A single histidine, just past the end of a helix, marks the site we are looking at. It belongs to the biotin--[acetyl-CoA-carboxylase] ligase of an unclassified Candidatus Pelagibacter, or possibly to one domain of that enzyme, and our binder is a nanobody. All structures and binding effects here are model predictions, and experiments might show otherwise.

Here is the target: MDTLNINYDKINSTNLEAKNILLAHNVKKAVVTAEEQTSGKGRYGNKWISKKGNLYMSLVFQVKSYYHVKLLQFKILKLLKSVISNLLSEKTQIKVKYPNDILIQNRKVSGILVESINCYSKLYAIVGIGININNSPNTSKWKTIHLNKLLKIKVEPKEIEKKIRNKIKI

And here is the starting nanobody: QVQLVEYGGGSVQAGGYLRLSCVASGSTFGVKVMGWYRQAPGKERELVASIFSNGYANYADSVKGRFTISRDNAKNTVYLQMNSLKPEDTAVYYCAAFKLGGPAQKYWGQGTQVTVSS

The predicted pose of the binder on its target:
């Protein structure tokens, strides 16, 4: 097993916990999930409200360079759009708002936060993924939506996690 | 709040073996990673091996194949089996424990001397 898998009921943020795991224990790959985040983070210091019922996941990859961190960001966005699009009807508008958001009908359904860290003389990417599945709290800056508002057959966060991990092969 | 006590250090000739143990006591809930670091005179402290509570282990390249880390979660104890010892392994060996899943916290033992003579 070369992927460390850790799930928490409640944590500050999956990105911060993934960083702390990596600093305490060198791993090549890890997946950190949480049912709820108390200090979920977006880009530019923005808060990601993280109530139970959604997917909050951080992926850890050892990478060769900062260029590969950027490639990973775009790869993950395209992959997330594909996973979500396959759940929706063909008529439903879905698009990527570069560099980190996925919108359904111009409302945010998912966002990523990509960070990097040097440790153990190696470079790591930490890719935080938030997907609104059962709830979608609005913020002062963004209108939001969640998948189960749009789906006739509801999906669970673990189902979406598995689809993402299979496509990434992590 | 977490106290770590190392056992099993000592002197041995090259090619020999030692087994270190480290017992954690106090408020040990949340200790997810335990490990061994070492520091030779005039050098920086370096990771030797670490182990996650689910048994996932990692090793420095210099000790792979010679050292084995293990832990007993029920006893809050981590072990380091050191085989095929070399003079270069001479150092003070420190036990470390890391709390995760909340505010990250790191704890160190007092260290135990390992001396490997040619």
């Amino acid at each position: 097993m070369d992927t460390l898998n850790i799930n928490y009921d409640k944590i500050n943020s999956t990105n911060l916990e993934a960083k702390n795991i990596l600093l305490a224990h060198n791993v090549k790959k890890a997946v950190v999930t949480a049912e709820e985040q108390t200090s979920g983070k977006g880009r530019y210091g923005n808060k990601w409200i993280s109530k139970k019922g959604n997917l909050y996941m951080s992926l850890v990859f050892q990478v060769k360079s900062y260029y590969h961190v950027k490639l990973l960001q775009f790869k993950i966005l395209k992959l997330l759009k594909s996973v979500i699009s396959n759940l929706l009807s063909e008529k439903t508008q879905i698009k990527v708002k570069y560099p980190n958001d996925i919108l359904i009908q111009n409302r945010k359904v998912s966002g990523i936060l990509v960070e990097s860290i040097n440790c153990y003389s190696k470079l790591y990417a930490i890719v935080g993924i938030g997907i609104n599945i059962n709830n979608s709290p609005n913020t002062s800056k963004w209108k939001t939506i969640h998948l189960n508002k749009l789906l006739k057959i509801k999906v669970e966060p673990k189902e979406i996690e598995k689809k993402i991990r299979n496509k990434i092969k992590i | 709040q977490v106290q770590l006590v190392e056992y099993g250090g000592g002197s041995v000739q090259a090619g020999g073996y030692l087994r270190l143990s480290c017992v954690a006591s106090g408020s040990t809930f949340g200790v997810k990673v335990m490990g061994w670091y070492r520091q030779a005179p005039g050098k920086e402290r370096e990771l030797v091996a670490s182990i996650f509570s689910n048994g996932y282990a990692n090793y420095a390249d210099s000790v792979k194949g010679r050292f084995t880390i293990s832990r007993d979660n029920a006893k809050n104890t981590v072990y380091l089996q050191m085989n095929s010892l070399k003079p270069e392994d001479t150092a003070v060996y420190y036990c470390a424990a890391f709390k995760l899943g909340g505010p990250a916290q790191k704890y160190w033992g007092q260290g135990t001397q390992v001396t490997v003579s040619s």

Numbering runs sequentially along each chain, with no antibody scheme. Our histidine is the target's His25. The nanobody surrounds it with Val33 from CDR1 and Ser50, Phe52 and Tyr56 from CDR2. Phe52 also touches the target's Leu4, Ile6 and Ile21, while CDR3 lies along the helix carrying Glu17, Asn20, Ile21 and Ala24. Each step makes one substitution in the running best and is compared with it.

## Step 1: G102I

We begin in CDR3 with G102I, which is strongly disfavored by the calculation. The original glycine only grazes the target's Ile11 and Glu17, and with isoleucine the model finds no reliable way to place the nanobody. Perhaps the loop needs glycine's flexibility, or has no room for a branched side chain.

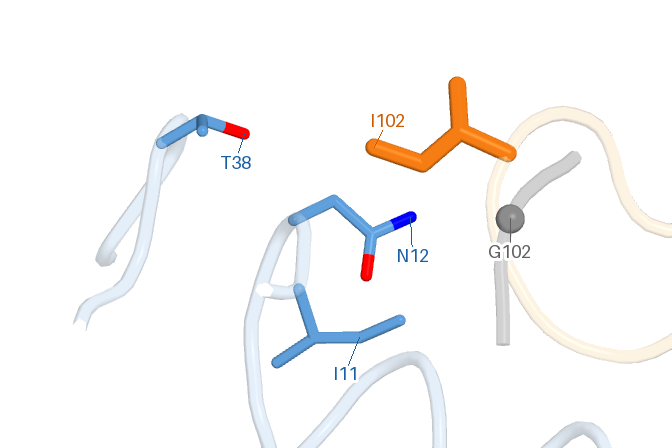
G102I near the target's Ile11, Asn12 and Thr38, with the old side chain gray, the new one orange and target residues blue. In every panel, a dashed line is a polar contact in that particular model; only those that persist from model to model count as bonds in the text.

## Step 2: Y56A

Y56A, in CDR2, leaves predicted binding about the same. The tyrosine lies against the target's Asp2, Thr3, Leu4, His25 and Val27. Alanine gives up that packing but retains the backbone hydrogen bond to His25, so the tyrosine side chain apparently brings little net benefit. We stay with the starting design.

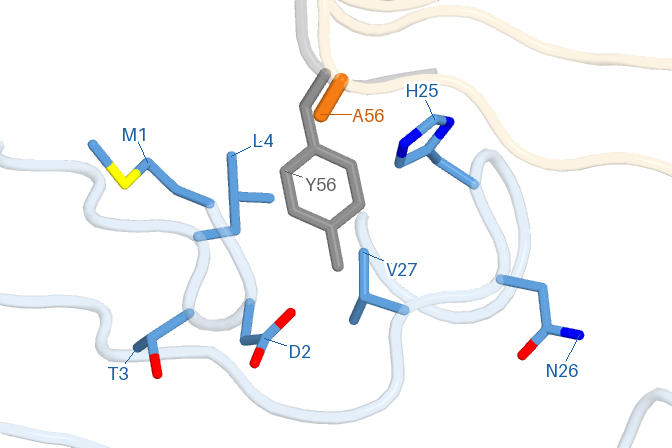
Y56A beside target residues Met1 to Leu4 and His25 to Val27.

## Step 3: L100S

With L100S, the nanobody is expected to be a much weaker binder. Leu100, in CDR3, rests on Asn20 and Ile21 of the target helix, whereas the serine variant has no dependable modelled position. A small polar group probably cannot replace the leucine's hydrophobic cover over Ile21.

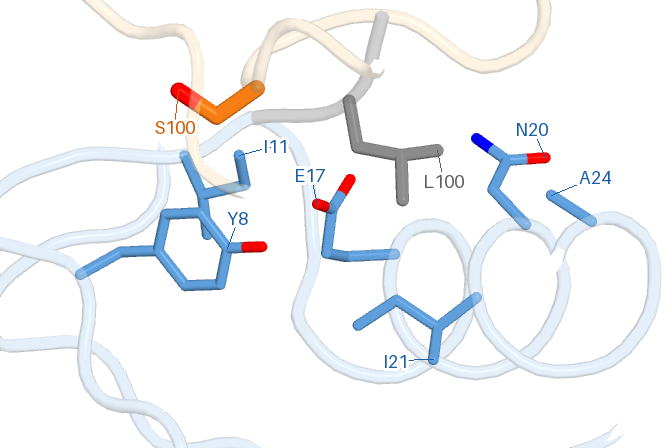
L100S with the target's Glu17, Asn20, Ile21 and Ala24.

## Step 4: V33W

Next comes V33W, which underperforms badly in silico. This CDR1 valine sits against the target's Ala24 and His25. Tryptophan yields no trustworthy complex to inspect, but a plausible reading is that its double ring is too large for this spot.

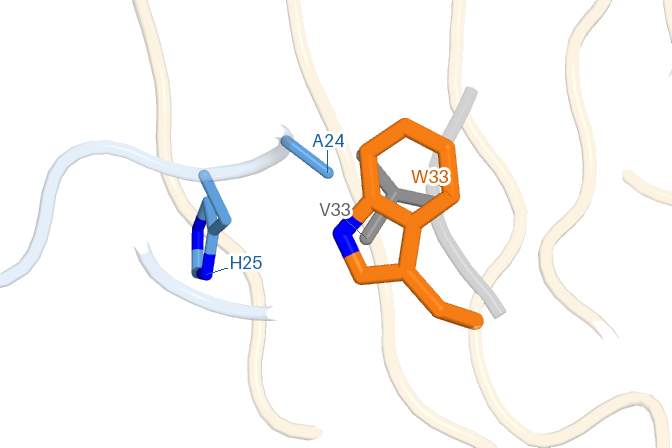
V33W facing the target's Ala24 and His25.

## Step 5: G102H

G102H is predicted to bind far more weakly. Once again, replacing a glycine that scarcely meets the target leaves the model unsure where the nanobody goes. Histidine and isoleucine differ greatly in chemistry, which suggests that the trouble is added bulk or lost backbone freedom.

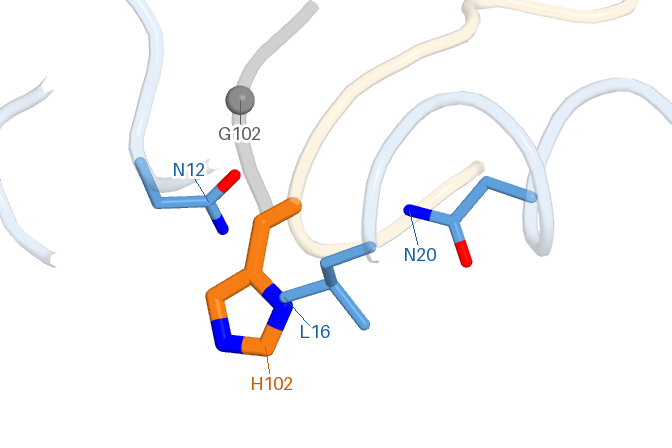
G102H near the target's Asn12, Leu16 and Asn20.

## Step 6: L100V

The calculation disfavors L100V, though less severely than the serine. Valine still touches the target's Asn20, but trades Ile21 for Glu17. Taken together, the variants suggest that this position needs a hydrophobic side chain long enough to reach Ile21. Leucine stays.

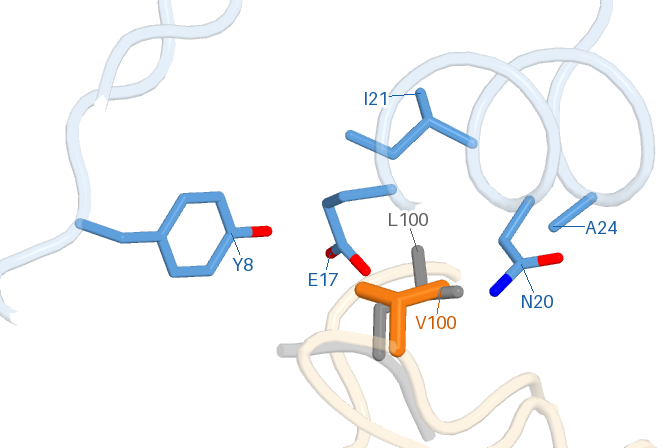
L100V alongside the target's Glu17, Asn20, Ile21 and Ala24.

## Step 7: S50Y

S50Y makes little difference in silico. The CDR2 serine hydrogen-bonds to the target's His25, while tyrosine packs against that residue and bonds to its backbone. The neighbors adjust: the binder's Phe52 gains Val27, Phe98 moves from Ala24 to His25, Val33 loses Ala24, and Tyr56 stops packing on His25. Gains and losses seem to cancel, and we keep serine.

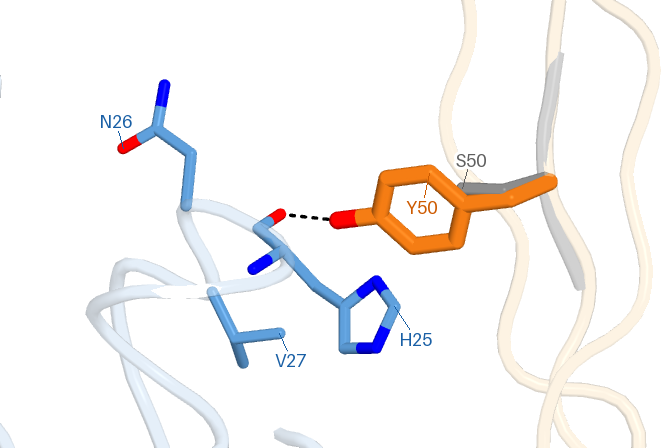
S50Y with the target's His25, Asn26 and Val27, the old binder superimposed on the new pose.

## Step 8: A57P

A57P, also in CDR2, is favored by the calculation. Alanine and proline both merely brush the target's His25, and the neighboring Tyr56 loses its packing there, so the contacts do not explain the gain. Proline restricts the backbone and may hold the loop in a useful shape. This design becomes the running best.

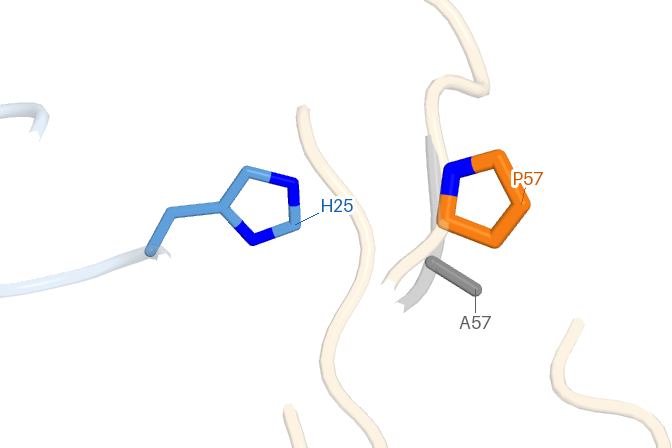
A57P near the target's His25.

## Step 9: K32R

Predicted binding is essentially unchanged by K32R. The CDR1 lysine hardly reaches the target's Tyr8, whereas arginine packs against it. Arginine's flat, charged end often suits aromatic rings, but this contact seems to add little, and we do not carry it forward.

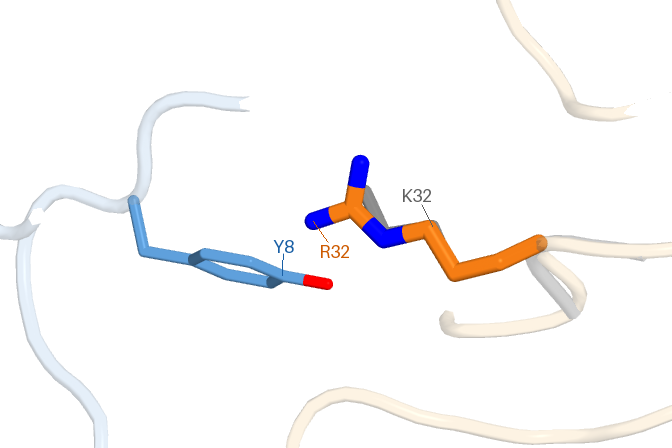
K32R next to the target's Tyr8.

## Step 10: G101Y

Back in CDR3, G101Y is expected to give a far weaker binder. The glycine's backbone hydrogen bond to the target's Glu17 disappears, and tyrosine leans on Ile11 instead. The binder's Phe52 also loses His25. New hydrogen bonds, from Asn58 to the target's Asn26 backbone and from the Gly102 backbone to Asn20, do not compensate. Glycine probably lets the loop approach Glu17 closely.

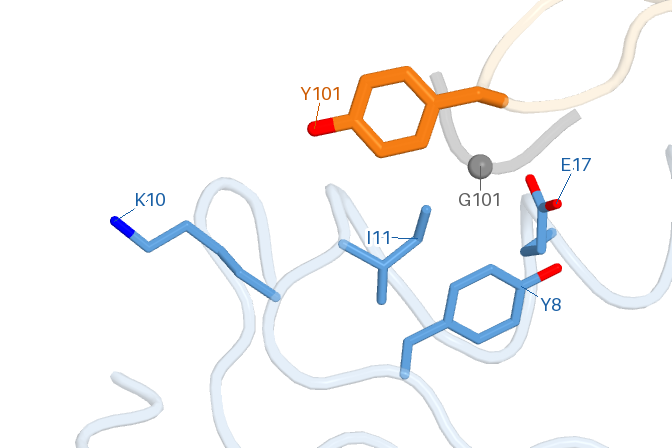
G101Y among the target's Tyr8, Lys10, Ile11 and Glu17.

## Step 11: F98Y

For F98Y, the calculation shows no real preference. Either ring at this CDR3 position rests on the target's Ala24, and the added hydroxyl finds no hydrogen-bond partner on the target. The shared ring presumably does the work, and phenylalanine remains.

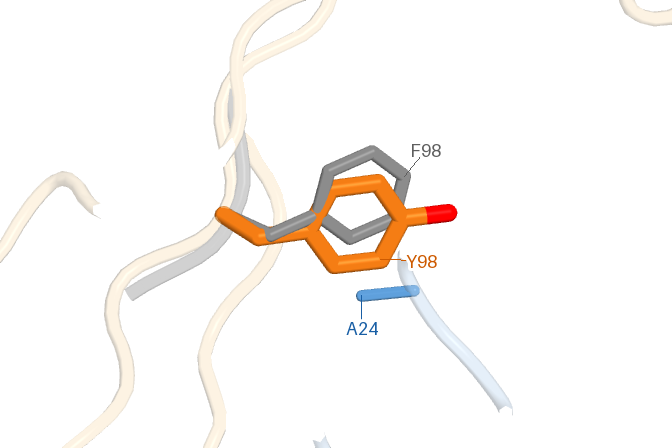
F98Y against the target's Ala24.

## Step 12: S50L

S50L underperforms by a wide margin in silico. Leucine packs on the target's His25 but cannot replace serine's hydrogen bond. The binder's Tyr56 also loses its backbone bond to His25, Val33 loses Ala24, and Asn58 exchanges packing on Asn26 for a bond to the His25 backbone. Phe52 gains Val27 and Phe98 gains His25, as they did with tyrosine. Since that larger residue is tolerated, the missing hydrogen bonds are a likelier cause than size.

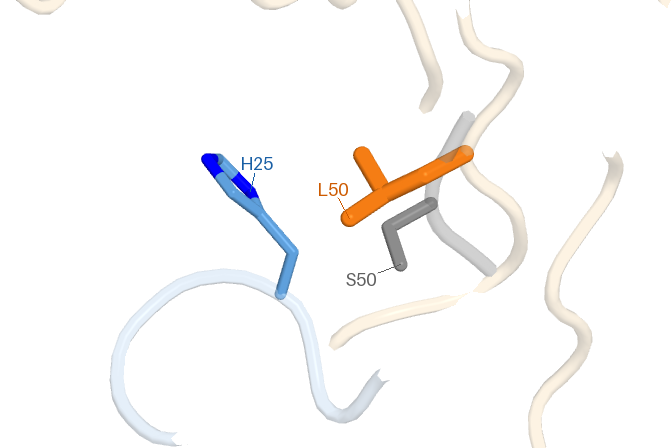
S50L beside the target's His25.

## Step 13: A104L

With A104L, the nanobody is predicted to bind more tightly. Alanine at this CDR3 position touches only the target's Asn20, while leucine extends to Leu23 as well. The binder's Gly102 also gains a backbone hydrogen bond to Asn20. Pairing the leucines plausibly buries hydrophobic surface and settles the loop against the helix. The running best now carries A57P/A104L.

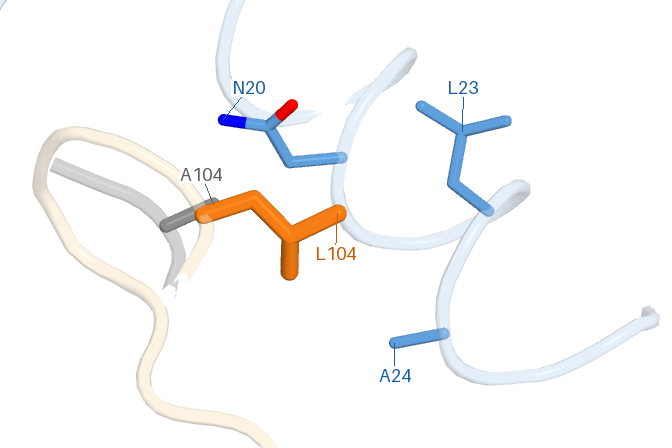
A104L along the target's Asn20, Leu23 and Ala24.

## Step 14: L104S

L104S is disfavored relative to that design. Serine still meets the target's Asn20, but both the Leu23 contact and the Gly102 hydrogen bond vanish. This mirrors the previous step and supports the idea that hydrophobic reach matters here, so we retain leucine.

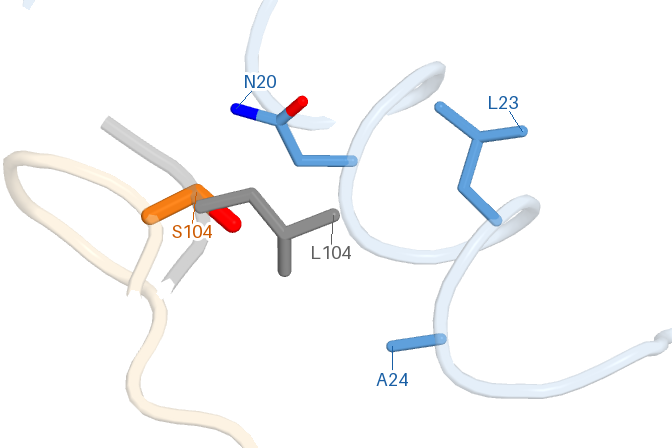
L104S with the target's Asn20, Leu23 and Ala24.

## Step 15: I51A

I51A performs about as well as the running best in silico. Neither side chain at this CDR2 position does more than skim the target's His25, although the binder's Tyr56 regains its packing there. The position appears to contribute little directly, and isoleucine stays.

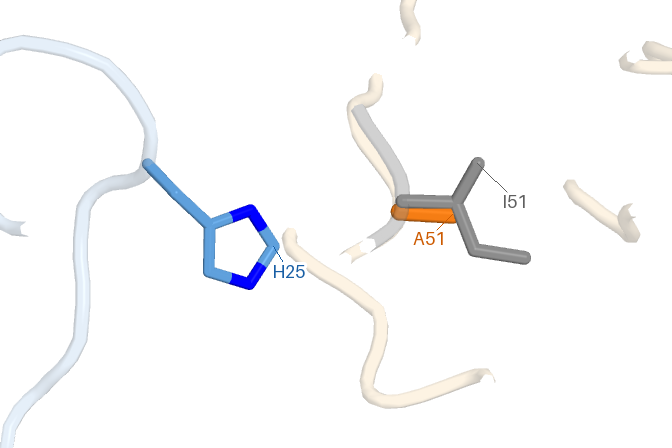
I51A near the target's His25.

## Step 16: Y56F

Y56F is expected to make a stronger binder. In the running best, tyrosine packs on the target's Met1, Leu4 and Val27 and hydrogen-bonds to the Asp2 backbone. Phenylalanine gives up that bond and Met1, packing on Asp2, Thr3, Leu4 and Val27 while keeping its backbone bond to His25.

Recall that alanine was neutral here, in the starting design. One interpretation is that the ring's packing helps, but tyrosine's hydroxyl offsets the benefit by constraining how it sits. We carry phenylalanine forward.

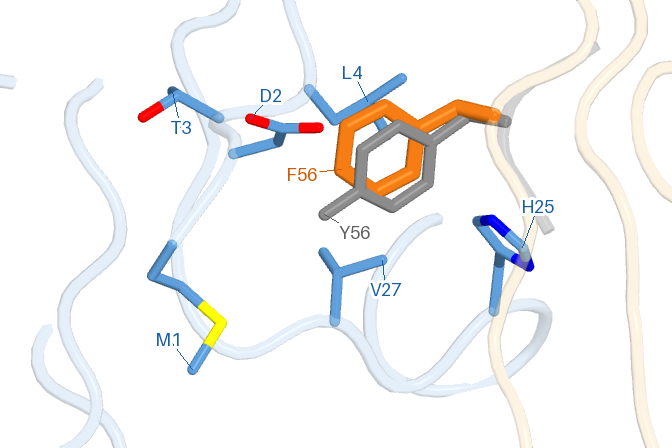
Y56F with the target's Met1 to Leu4, His25 and Val27.

## Step 17: S50N

S50N is predicted to bind more weakly. Asparagine packs on the target's His25, as the binder's Phe56 now does too, but directs its hydrogen bond to the Ala24 backbone. Serine and tyrosine both bond to His25, while leucine and asparagine do not, which suggests that the partner matters as well as polarity. We keep serine.

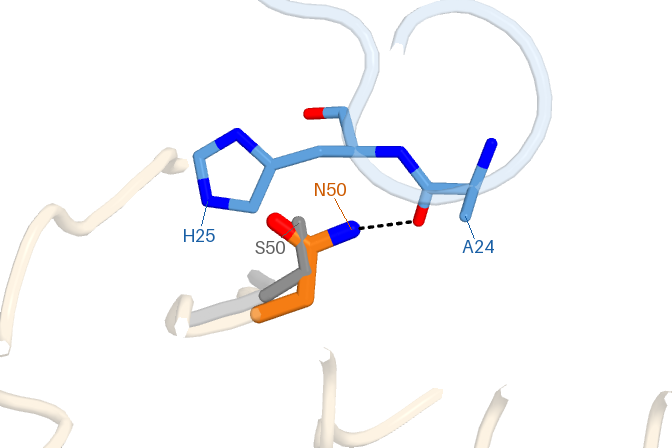
S50N beside the target's Ala24 and His25.

## What this target asks of a binder

The best design overall is Y56F/A57P/A104L. It outperforms the starting nanobody by a large margin in silico, and the model is confident of its interface.

Here is its sequence: QVQLVEYGGGSVQAGGYLRLSCVASGSTFGVKVMGWYRQAPGKERELVASIFSNGFPNYADSVKGRFTISRDNAKNTVYLQMNSLKPEDTAVYYCAAFKLGGPLQKYWGQGTQVTVSS

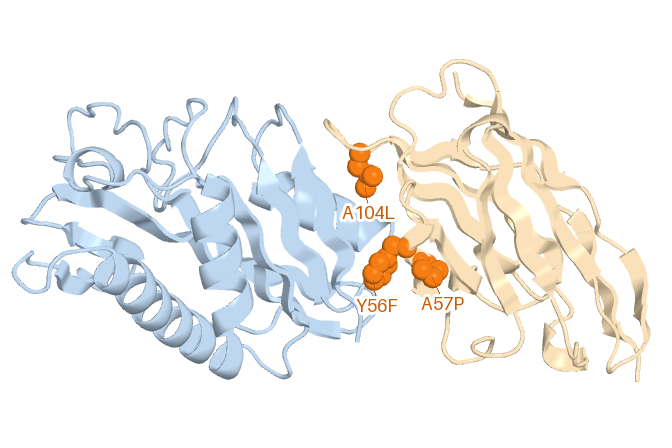
The final complex, with the target pale blue, the binder pale orange and the side chains at positions 56, 57 and 104 as orange spheres.

Around the target's His25, the predictions favor hydrogen bonds from the binder's Ser50 and the backbone of position 56. They prefer phenylalanine at 56, over Leu4 and Val27, with proline beside it at 57. Phe52 covers the target's Leu4, Ile6, Ile21 and His25, and Asn58 bonds to the Asn26 backbone, although neither binder position was varied.

Along the helix, the predictions favor hydrophobic side chains with enough reach: the binder's Leu100 for Ile21, and Leu104 for Leu23. Against Ala24, compact Val33 fits, and either phenylalanine or tyrosine serves at 98. Glycine is preferred at 101 and 102, where the backbone bonds to the target's Glu17 and Asn20.

The calculations argue against bulky replacements for those glycines or for Val33, shorter side chains at 100 or 104, and residues at 50 that give up the hydrogen bond to His25.